# Mutational analysis of a minibinder against RuvC

The target is crossover junction endodeoxyribonuclease RuvC.

Target sequence: MQNTIRIIGIDPGLRRTGWGVIETLGNSLRFVASGTVTSDGELDLASRLCQLHDGLAEVVHGYQPHEAAVEQTFVNKDATATLKLGQARGIAMLVPARAGLRVAEYAPNAVKKAVIGVGHGEKQQIHMMLKVLMPKAEFKGNDAADALAIAICHAHNRQAVTSRLAALAG

Starting binder sequence: EKKLKTLEMTEEQAKEFKERIKEVMENNEELKKLFGKFLKNLKFRKKGDLLVLEMVISDSDKEAKLFWRYLSRAHKHMFGANQ

Structure prediction before any mutation:
């Protein structure tokens, strides 16, 4: 018996972390919800990380996904920005892991390939393809859209990931 | 210059695919404009137990190529496990 699998994709960011929840049953994709969790730039780092943690925890509790996916980060020229992204990414992985979810990670080019068929492309092409793949999708801003793309990437690749995890457990 | 592009599907899949195209057009104005421009250029042809969706696309027509990429990706996501 096939069951619906609910997936949360998370696009980390210290100020704004995008999240997207979809369902898959066989080959079918369905939009559930998307949004962002924000932190207050006036607060110290520890407080901002708590805000991200609490906001994402509410999303995970509210939607009860079965699986989670997070995008891998690239190191960039701005060392401060890279560190802030790494810190936010830590929260993005910790929250679903603490809820008992297996957390898959995907490179940015893998996410793009899963959505638009090539590993590169403009944000607008990715956003339009989301609406082709899930016509009822609603998202405001790039972070929520990117999180949905991550979730779709996981939906496409999850059988291989699930089989690998099952083999480790056996 | 001009190339024939094809996607194969069963009759049941073709019904699902047509419904997806209609839903896409109903829910996004930009896609409605793009799809409406090229929808009349699509043809279904029988090939044994399959239907072949096909379209002739000029290499220089960027919008037609984008339209076909959207169809191709939708087809793969909807039916790819069985292709």
């Amino acid at each position: 018996m096939q069951n619906t699998i609910r997936i949360i994709g998370i696009d980390p960011g210290l100020r704004r972390t995008g999240w997207g929840v979809i369902e898959t049953l066989g080959n079918s994709l369905r939009f559930v919800a998307s949004g962002t969790v924000t932190s207050d730039g006036e607060l110290d780092l520890a407080s901002r990380l708590c805000q991200l943690h609490d906001g994402l925890a509410e999303v995970v509790h509210g939607y009860q996904p079965h699986e989670a996916a997070v995008e891998q980060t690239f190191v960039n020229k701005d060392a401060t920005a890279t560190l802030k992204l790494g810190q936010a990414r830590g929260i993005a992985m910790l929250v679903p892991a603490r809820a008992g979810l297996r957390v898959a990670e995907y490179a940015p080019n893998a996410v793009k390939k899963a959505v638009i068929g090539v590993g590169h492309g403009e944000k607008q092409q990715i956003h339009m393809m989301l609406k082709v793949l899930m016509p009822k999708a609603e998202f405001k801003g790039n972070d929520a859209a990117d999180a949905l793309a991550i979730a779709i990437c996981h939906a496409h690749n999850r059988q291989a990931v699930t089989s690998r995890l099952a083999a480790l457990a056996g | 210059e001009k190339k024939l592009k094809t996607l194969e599907m069963t009759e049941e899949q073709a019904k699902e695919f047509k419904e997806r195209i209609k839903e896409v057009m109903e829910n996004n104005e930009e896609l409605k404009k793009l799809f409406g421009k090229f929808l009349k250029n699509l043809k279904f042809r029988k090939k044994g137990d399959l239907l072949v969706l096909e379209m002739v696309i000029s290499d220089s027509d960027k919008e037609a190529k984008l339209f076909w990429r959207y169809l191709s990706r939708a087809h793969k996501h909807m039916f790819g496990a069985n292709q």

All structures and changes in binding are computational predictions, and none has been confirmed by measurement.

## Trial 1

When the binder mutations arginine 20 to methionine, tyrosine 70 to tryptophan and arginine 73 to phenylalanine are modeled together, the complex is strongly destabilized. In the starting design, the binder's Arg20 hydrogen-bonds to the target backbone at Leu133, and its Arg73 does so at Lys113 and Ala114. Binder Tyr70 rests on target Met129 and Val132.

The variant cannot be placed reliably. Losing the arginines' hydrogen bonds or enlarging the ring at position 70 may contribute, but the effects are not separated. The starting design remains the reference, the best design so far, on which each trial is built.

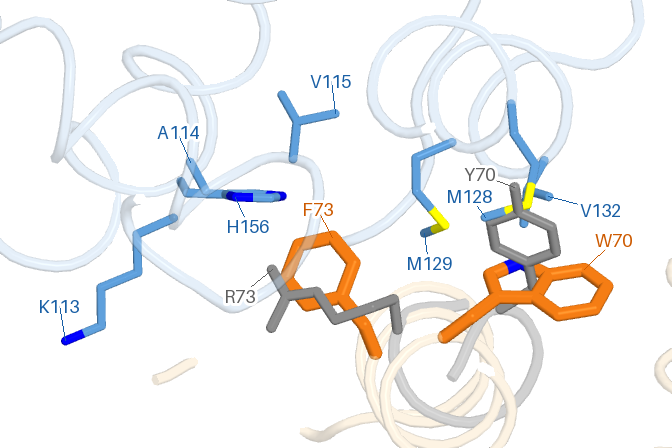
Arginine 73 to phenylalanine and tyrosine 70 to tryptophan, with old side chains gray, new ones orange and target residues, including Lys113, Ala114, Met129 and Val132, blue. Dashes in these pictures mark polar contacts in a single prediction; some don't hold up in repeat predictions, and the text doesn't count them.

## Trial 2

Mutating leucine 31 to glutamine and asparagine 82 to serine renders the binder less sticky toward the target in the model. Binder Leu31, in helix 2, lies against target Met128, Lys131 and Val132, whereas binder Asn82 has no lasting contact. No dependable bound structure emerges, though a polar amide plausibly suits this largely nonpolar patch less well than leucine.

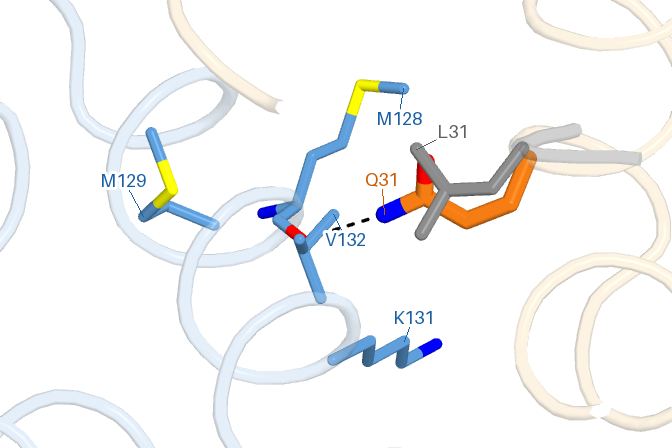
Leucine 31 to glutamine, with target Met128, Lys131 and Val132.

## Trial 3

With arginine 69 to histidine, predicted binding drops sharply. Binder Arg69, in helix 3, only grazes target Ile116, Val118, Gln125 and Met129, and the variant's placement is uncertain. Such light contacts do not explain so large a loss.

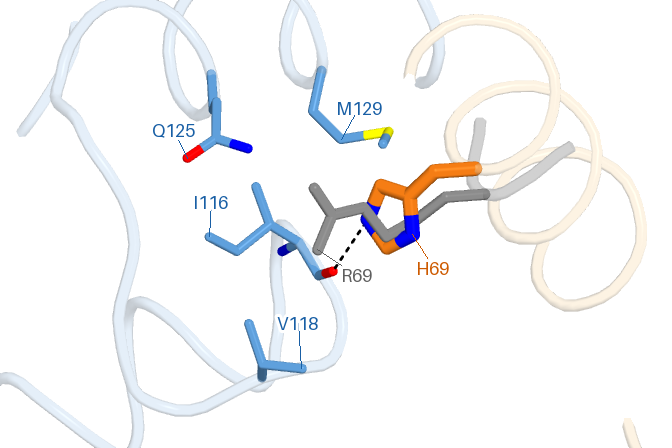
Arginine 69 to histidine, with target Ile116, Val118, Gln125 and Met129.

## Trial 4

For the arginine 73 to methionine variant, predicted affinity rises relative to the reference. Binder Met73 keeps the arginine's packing against target Ile116, Gly117 and Met129 but gives up its hydrogen bonds to the target backbone at Lys113 and Ala114. A flexible, uncharged side chain may fill this site without the cost of partly burying a charge. The variant becomes the reference.

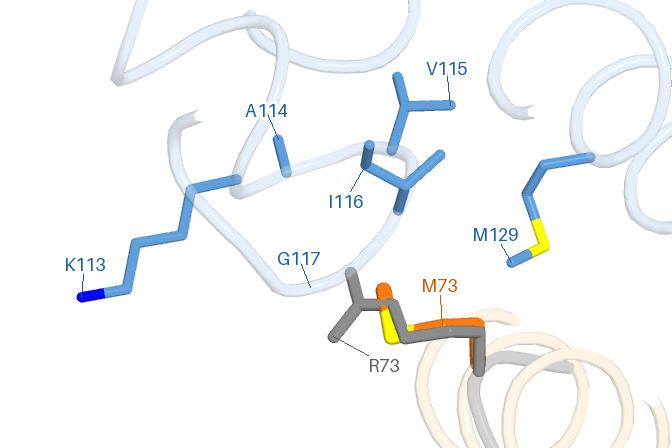
Arginine 73 to methionine, with target Lys113, Ala114, Ile116, Gly117 and Met129.

## Trial 5

The variant combining lysine 3 to arginine, arginine 69 to histidine and lysine 76 to phenylalanine is predicted to be a severely compromised binder. Neither binder lysine engages the target consistently, and the new contacts cannot be assigned. Trial 3 makes the histidine a suspect, although this combination does not isolate it.

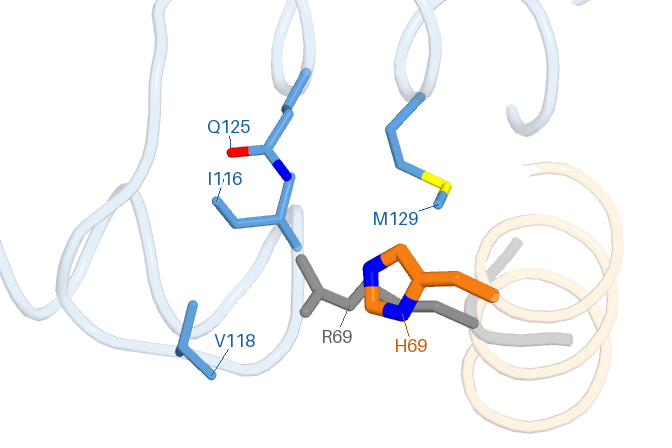
Arginine 69 to histidine, beside target Ile116, Val118, Gln125 and Met129.

## Trial 6

When arginine 69 to histidine is modeled alone on the Met73 reference, the complex is again strongly destabilized. The arginine's glancing contacts give way to an ill-defined binding mode. The histidine thus suffices for a large predicted loss without the other mutations of trial 5.

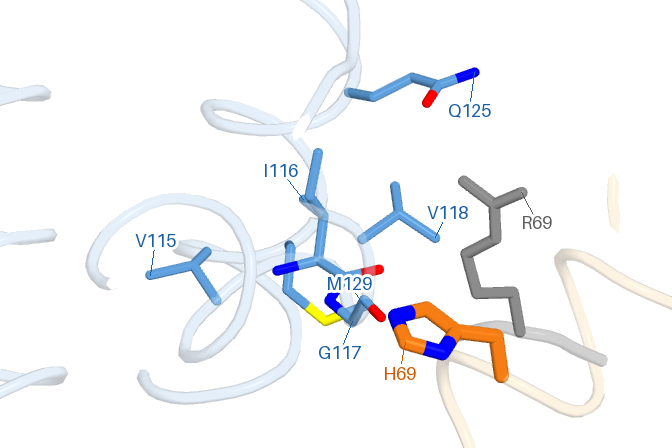
Arginine 69 to histidine, with target Val115 through Val118, Gln125 and Met129.

## Trial 7

Pairing leucine 34 to phenylalanine with arginine 69 to histidine renders the modeled binder stickier toward the target. Binder His69 now hydrogen-bonds to the backbone of target Ile116, while binder Tyr70 loses contact with target Met128.

Only Phe34 distinguishes this binder from that of trial 6, yet neither leucine nor phenylalanine at this helix 2 position contacts the target persistently. Its effect is presumably indirect, perhaps through the packing of the binder's own helices. Both mutations are carried forward.

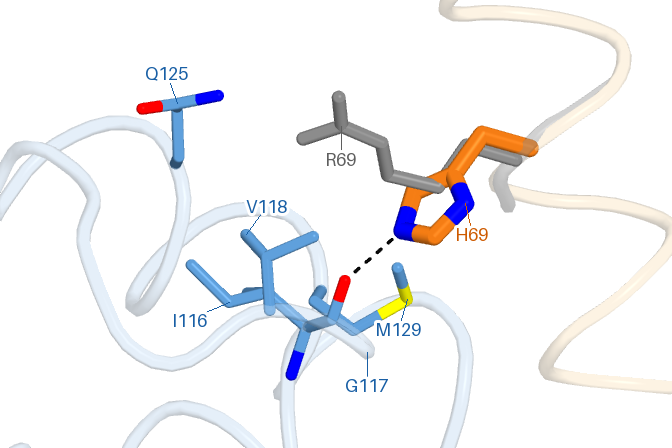
Arginine 69 to histidine, with target Ile116, Gly117, Val118, Gln125 and Met129.

## Trial 8

With glutamate 23 to methionine, histidine 69 to asparagine and histidine 77 to tyrosine, computed binding rises. Binder Met23 retains contact with target Pro135 and extends to Lys136, while binder Asn69 preserves the hydrogen bond to the backbone of target Ile116.

Like the histidine before it, binder Tyr77 sits against target Leu29, Leu133 and His156. The longer side chain also reaches target Ile152 and exchanges a hydrogen bond to His156 for one to the target backbone at Ala114. Broader packing may explain the gain, but no single mutation can be credited. All three enter the reference.

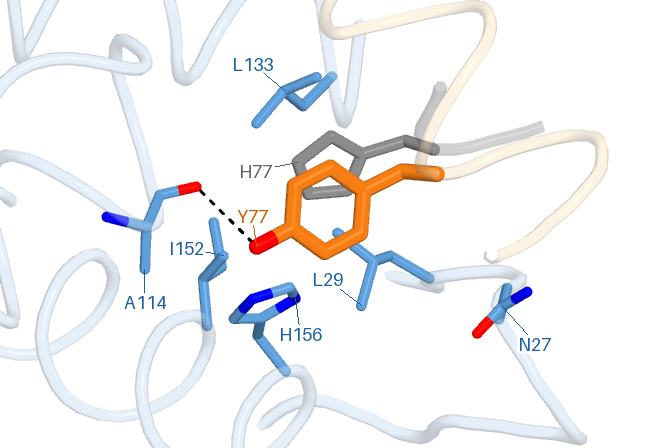
Histidine 77 to tyrosine, with target Leu29, Ala114, Leu133, Ile152 and His156.

## Trial 9

For the glycine 80 to leucine variant, predicted affinity stays about level. Binder Gly80, in a loop, only brushes target Asn27, whereas Leu80 and binder Lys76 both form backbone hydrogen bonds to it. These bring no evident benefit, and the mutation is not retained.

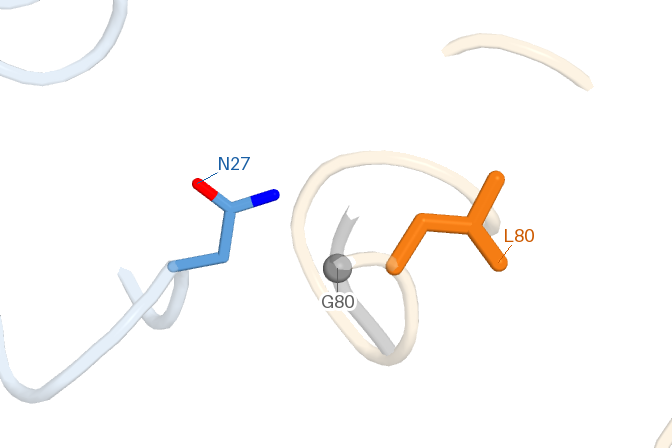
Glycine 80 to leucine, with target Asn27.

## Trial 10

The alanine 74 to methionine variant behaves in the model as a binder roughly equivalent to the reference. Binder Ala74 makes marginal contact with target Val132 and Leu133. The methionine settles against Val132, but binder Arg20 loses its hydrogen bond to that residue's backbone, so gain and loss may cancel. Alanine is kept.

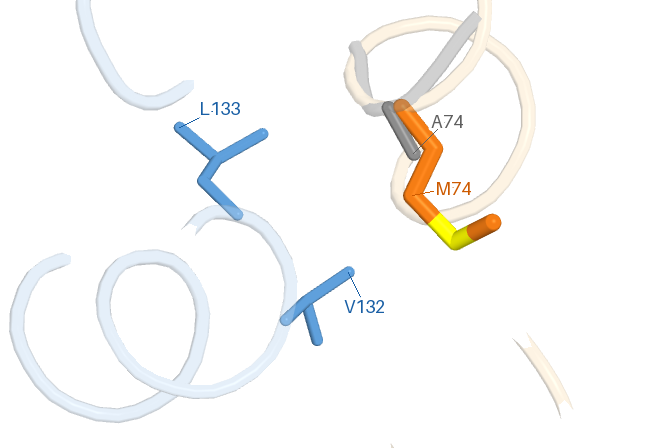
Alanine 74 to methionine, with target Val132 and Leu133.

## Trial 11

When lysine 22 to alanine and asparagine 69 to glutamine are modeled, the complex is destabilized. Binder Gln69 keeps the hydrogen bond to target Ile116 and adds packing against target Met129. Binder position 22 has no stable target contact in either form, but its neighbor Met23 loses touch with target Lys136. Either mutation could be responsible, and neither is kept.

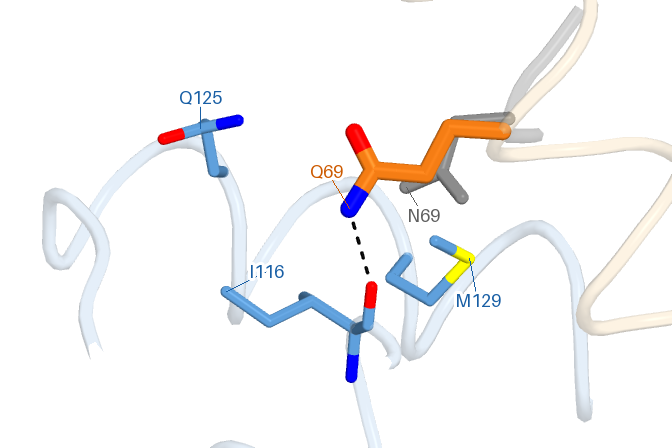
Asparagine 69 to glutamine, with target Ile116, Gln125 and Met129.

## Trial 12

Mutating methionine 73 to isoleucine and phenylalanine 79 to leucine is predicted to render the binder far less sticky. Binder Ile73 still meets target Ile116 and Met129 but trades target Gly117 for Leu133. Binder position 79 engages the target steadily in neither form. A β-branched side chain may fit helix 3 less well than methionine, or removing the phenylalanine ring may disturb the binder's own packing.

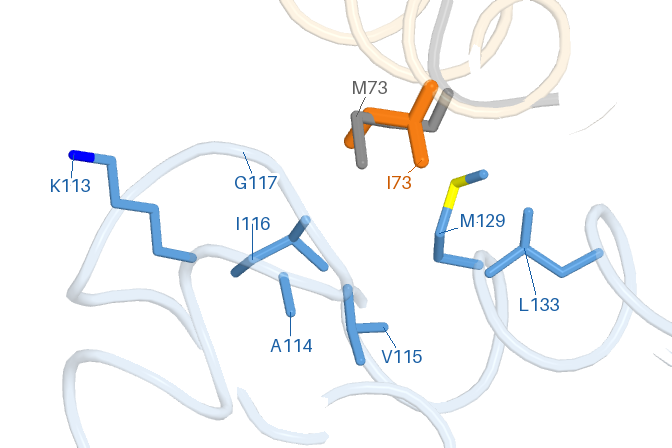
Methionine 73 to isoleucine, with target Ile116, Gly117, Met129 and Leu133.

## Trial 13

With lysine 76 to phenylalanine, binding rises in the model. Binder Lys76 merely skims target Asn27 and His156, whereas Phe76 packs against His156 and hydrogen-bonds through its backbone to Asn27. Because a similar bond brings no gain in trial 9, the aromatic packing is the likelier cause. The mutation joins the reference, showing that a member of a losing combination (trial 5) can help in another setting.

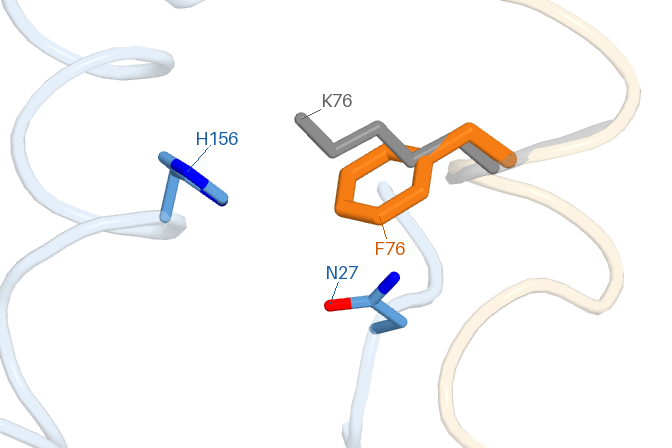
Lysine 76 to phenylalanine, with target Asn27 and His156.

## Trial 14

For the alanine 81 to serine variant, computed affinity is essentially unchanged. Binder Ala81 has only a faint contact with target Asn27, and the serine makes no lasting one. This loop position appears peripheral, and the reference stands.

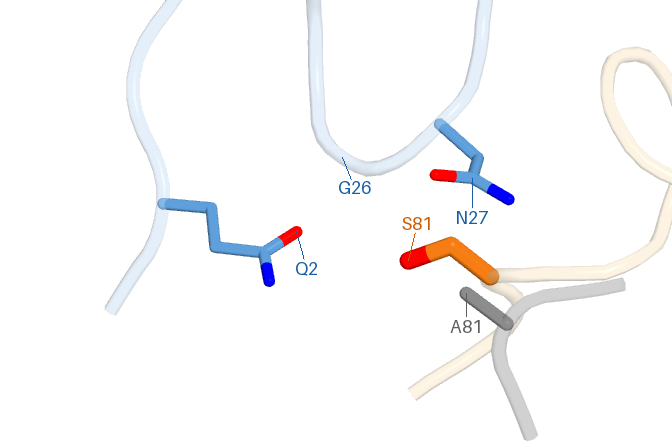
Alanine 81 to serine, with target Gln2, Gly26 and Asn27.

## Trial 15

The variant with glutamate 30 to valine and leucine 66 to proline is predicted to be a greatly compromised binder. In the reference, binder Glu30 lies against target Met128 and binder Leu66 against target Gln125, but the variant has no trustworthy placement. Proline lacks a backbone amide hydrogen and may disrupt helix 3, although the valine could also contribute.

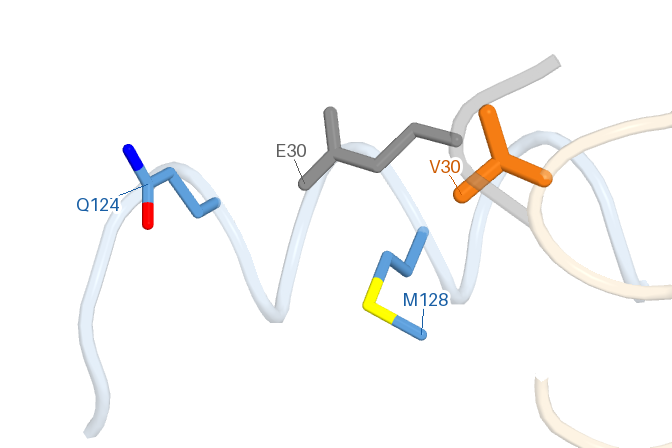
Glutamate 30 to valine, with target Gln124 and Met128.

## Trial 16

When glutamate 30 to tyrosine and glycine 80 to glutamine are modeled, the complex is strongly destabilized. Binder Tyr30 contacts target Gln125 instead of Met128, and binder Gln80 lacks the glycine's light touch on target Asn27. Binder Leu31 also parts from target Lys131 and Val132, and binder Phe76 loses its hydrogen bond to Asn27. These scattered losses suggest that the whole binder shifts, possibly to accommodate the tyrosine.

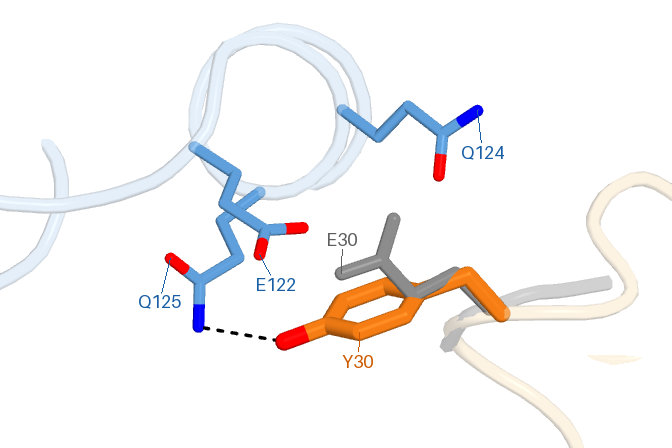
Glutamate 30 to tyrosine, with the old binder overlaid on the new pose beside target Glu122, Gln124 and Gln125.

## Trial 17

Mutating methionine 73 to arginine and alanine 74 to tyrosine renders the modeled binder much less sticky. Binder Arg73 keeps the methionine's packing and regains a hydrogen bond to the target backbone at Ala114, while binder Tyr74, despite its size, only grazes target Met129, Val132 and Leu133. Binder Glu30 separates from target Met128, and binder Phe76 loses its bond to target Asn27. Trial 4 suggests that the arginine is unfavorable, and the bulky tyrosine may add to the loss.

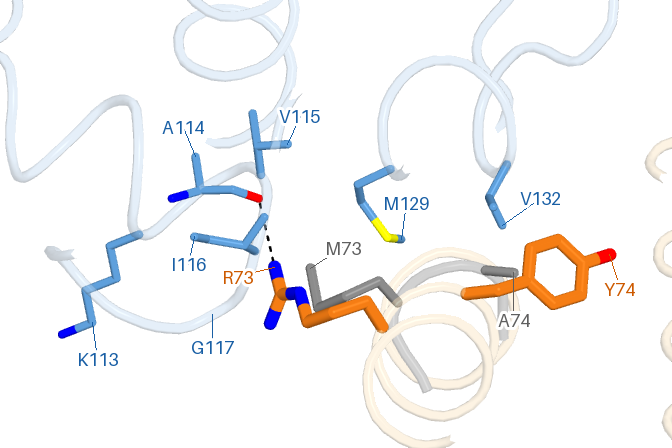
Methionine 73 to arginine and alanine 74 to tyrosine, with target Ala114, Ile116, Gly117, Met129 and Val132.

## Final design

The best design is that of trial 13, which is predicted to bind far better than the starting design. It differs from the start at Met23, Phe34, Asn69, Met73, Phe76 and Tyr77.

Final binder sequence: EKKLKTLEMTEEQAKEFKERIKMVMENNEELKKFFGKFLKNLKFRKKGDLLVLEMVISDSDKEAKLFWNYLSMAHFYMFGANQ

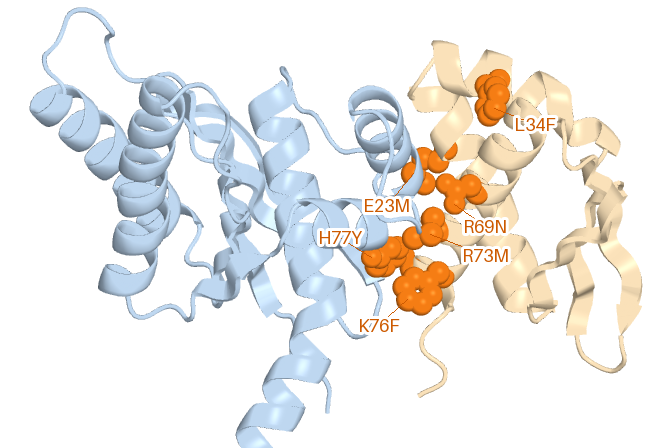
The final complex, with the target pale blue, the binder pale orange and side chains that differ from the start as orange spheres.

## What the predictions favor

The predictions favor largely nonpolar packing supported by hydrogen bonds to the target backbone, with binder helix 3 carrying much of the interface. Binder position 73 prefers flexible, uncharged methionine to arginine against target Ile116, Gly117 and Met129. Aromatic rings suit binder position 70 on target Met128, Met129 and Val132, position 76 on target His156, and position 77 among target Leu29, Leu133, Ile152 and His156. At binder position 69, a compact polar residue such as asparagine bonds to the backbone of target Ile116, an arrangement seen only with Phe34 in the binder.

On binder helices 1 and 2, the favored design keeps Arg20 bonded to the target backbone at Val132 and Leu133. Its hydrophobic Met23 and Val24 cover target Pro135, its Glu30 and Leu31 meet target Met128, and the leucine extends to target Lys131 and Val132.

The predictions argue against histidine at binder position 69 without Phe34. With less certainty, because these mutations come in combinations, they also disfavor valine or tyrosine at 30, glutamine at 31 or 69, proline at 66, isoleucine or phenylalanine at 73, and tyrosine at 74. The single mutations at binder loop positions 80 and 81 offer little, and an added contact need not help, especially when established ones are lost.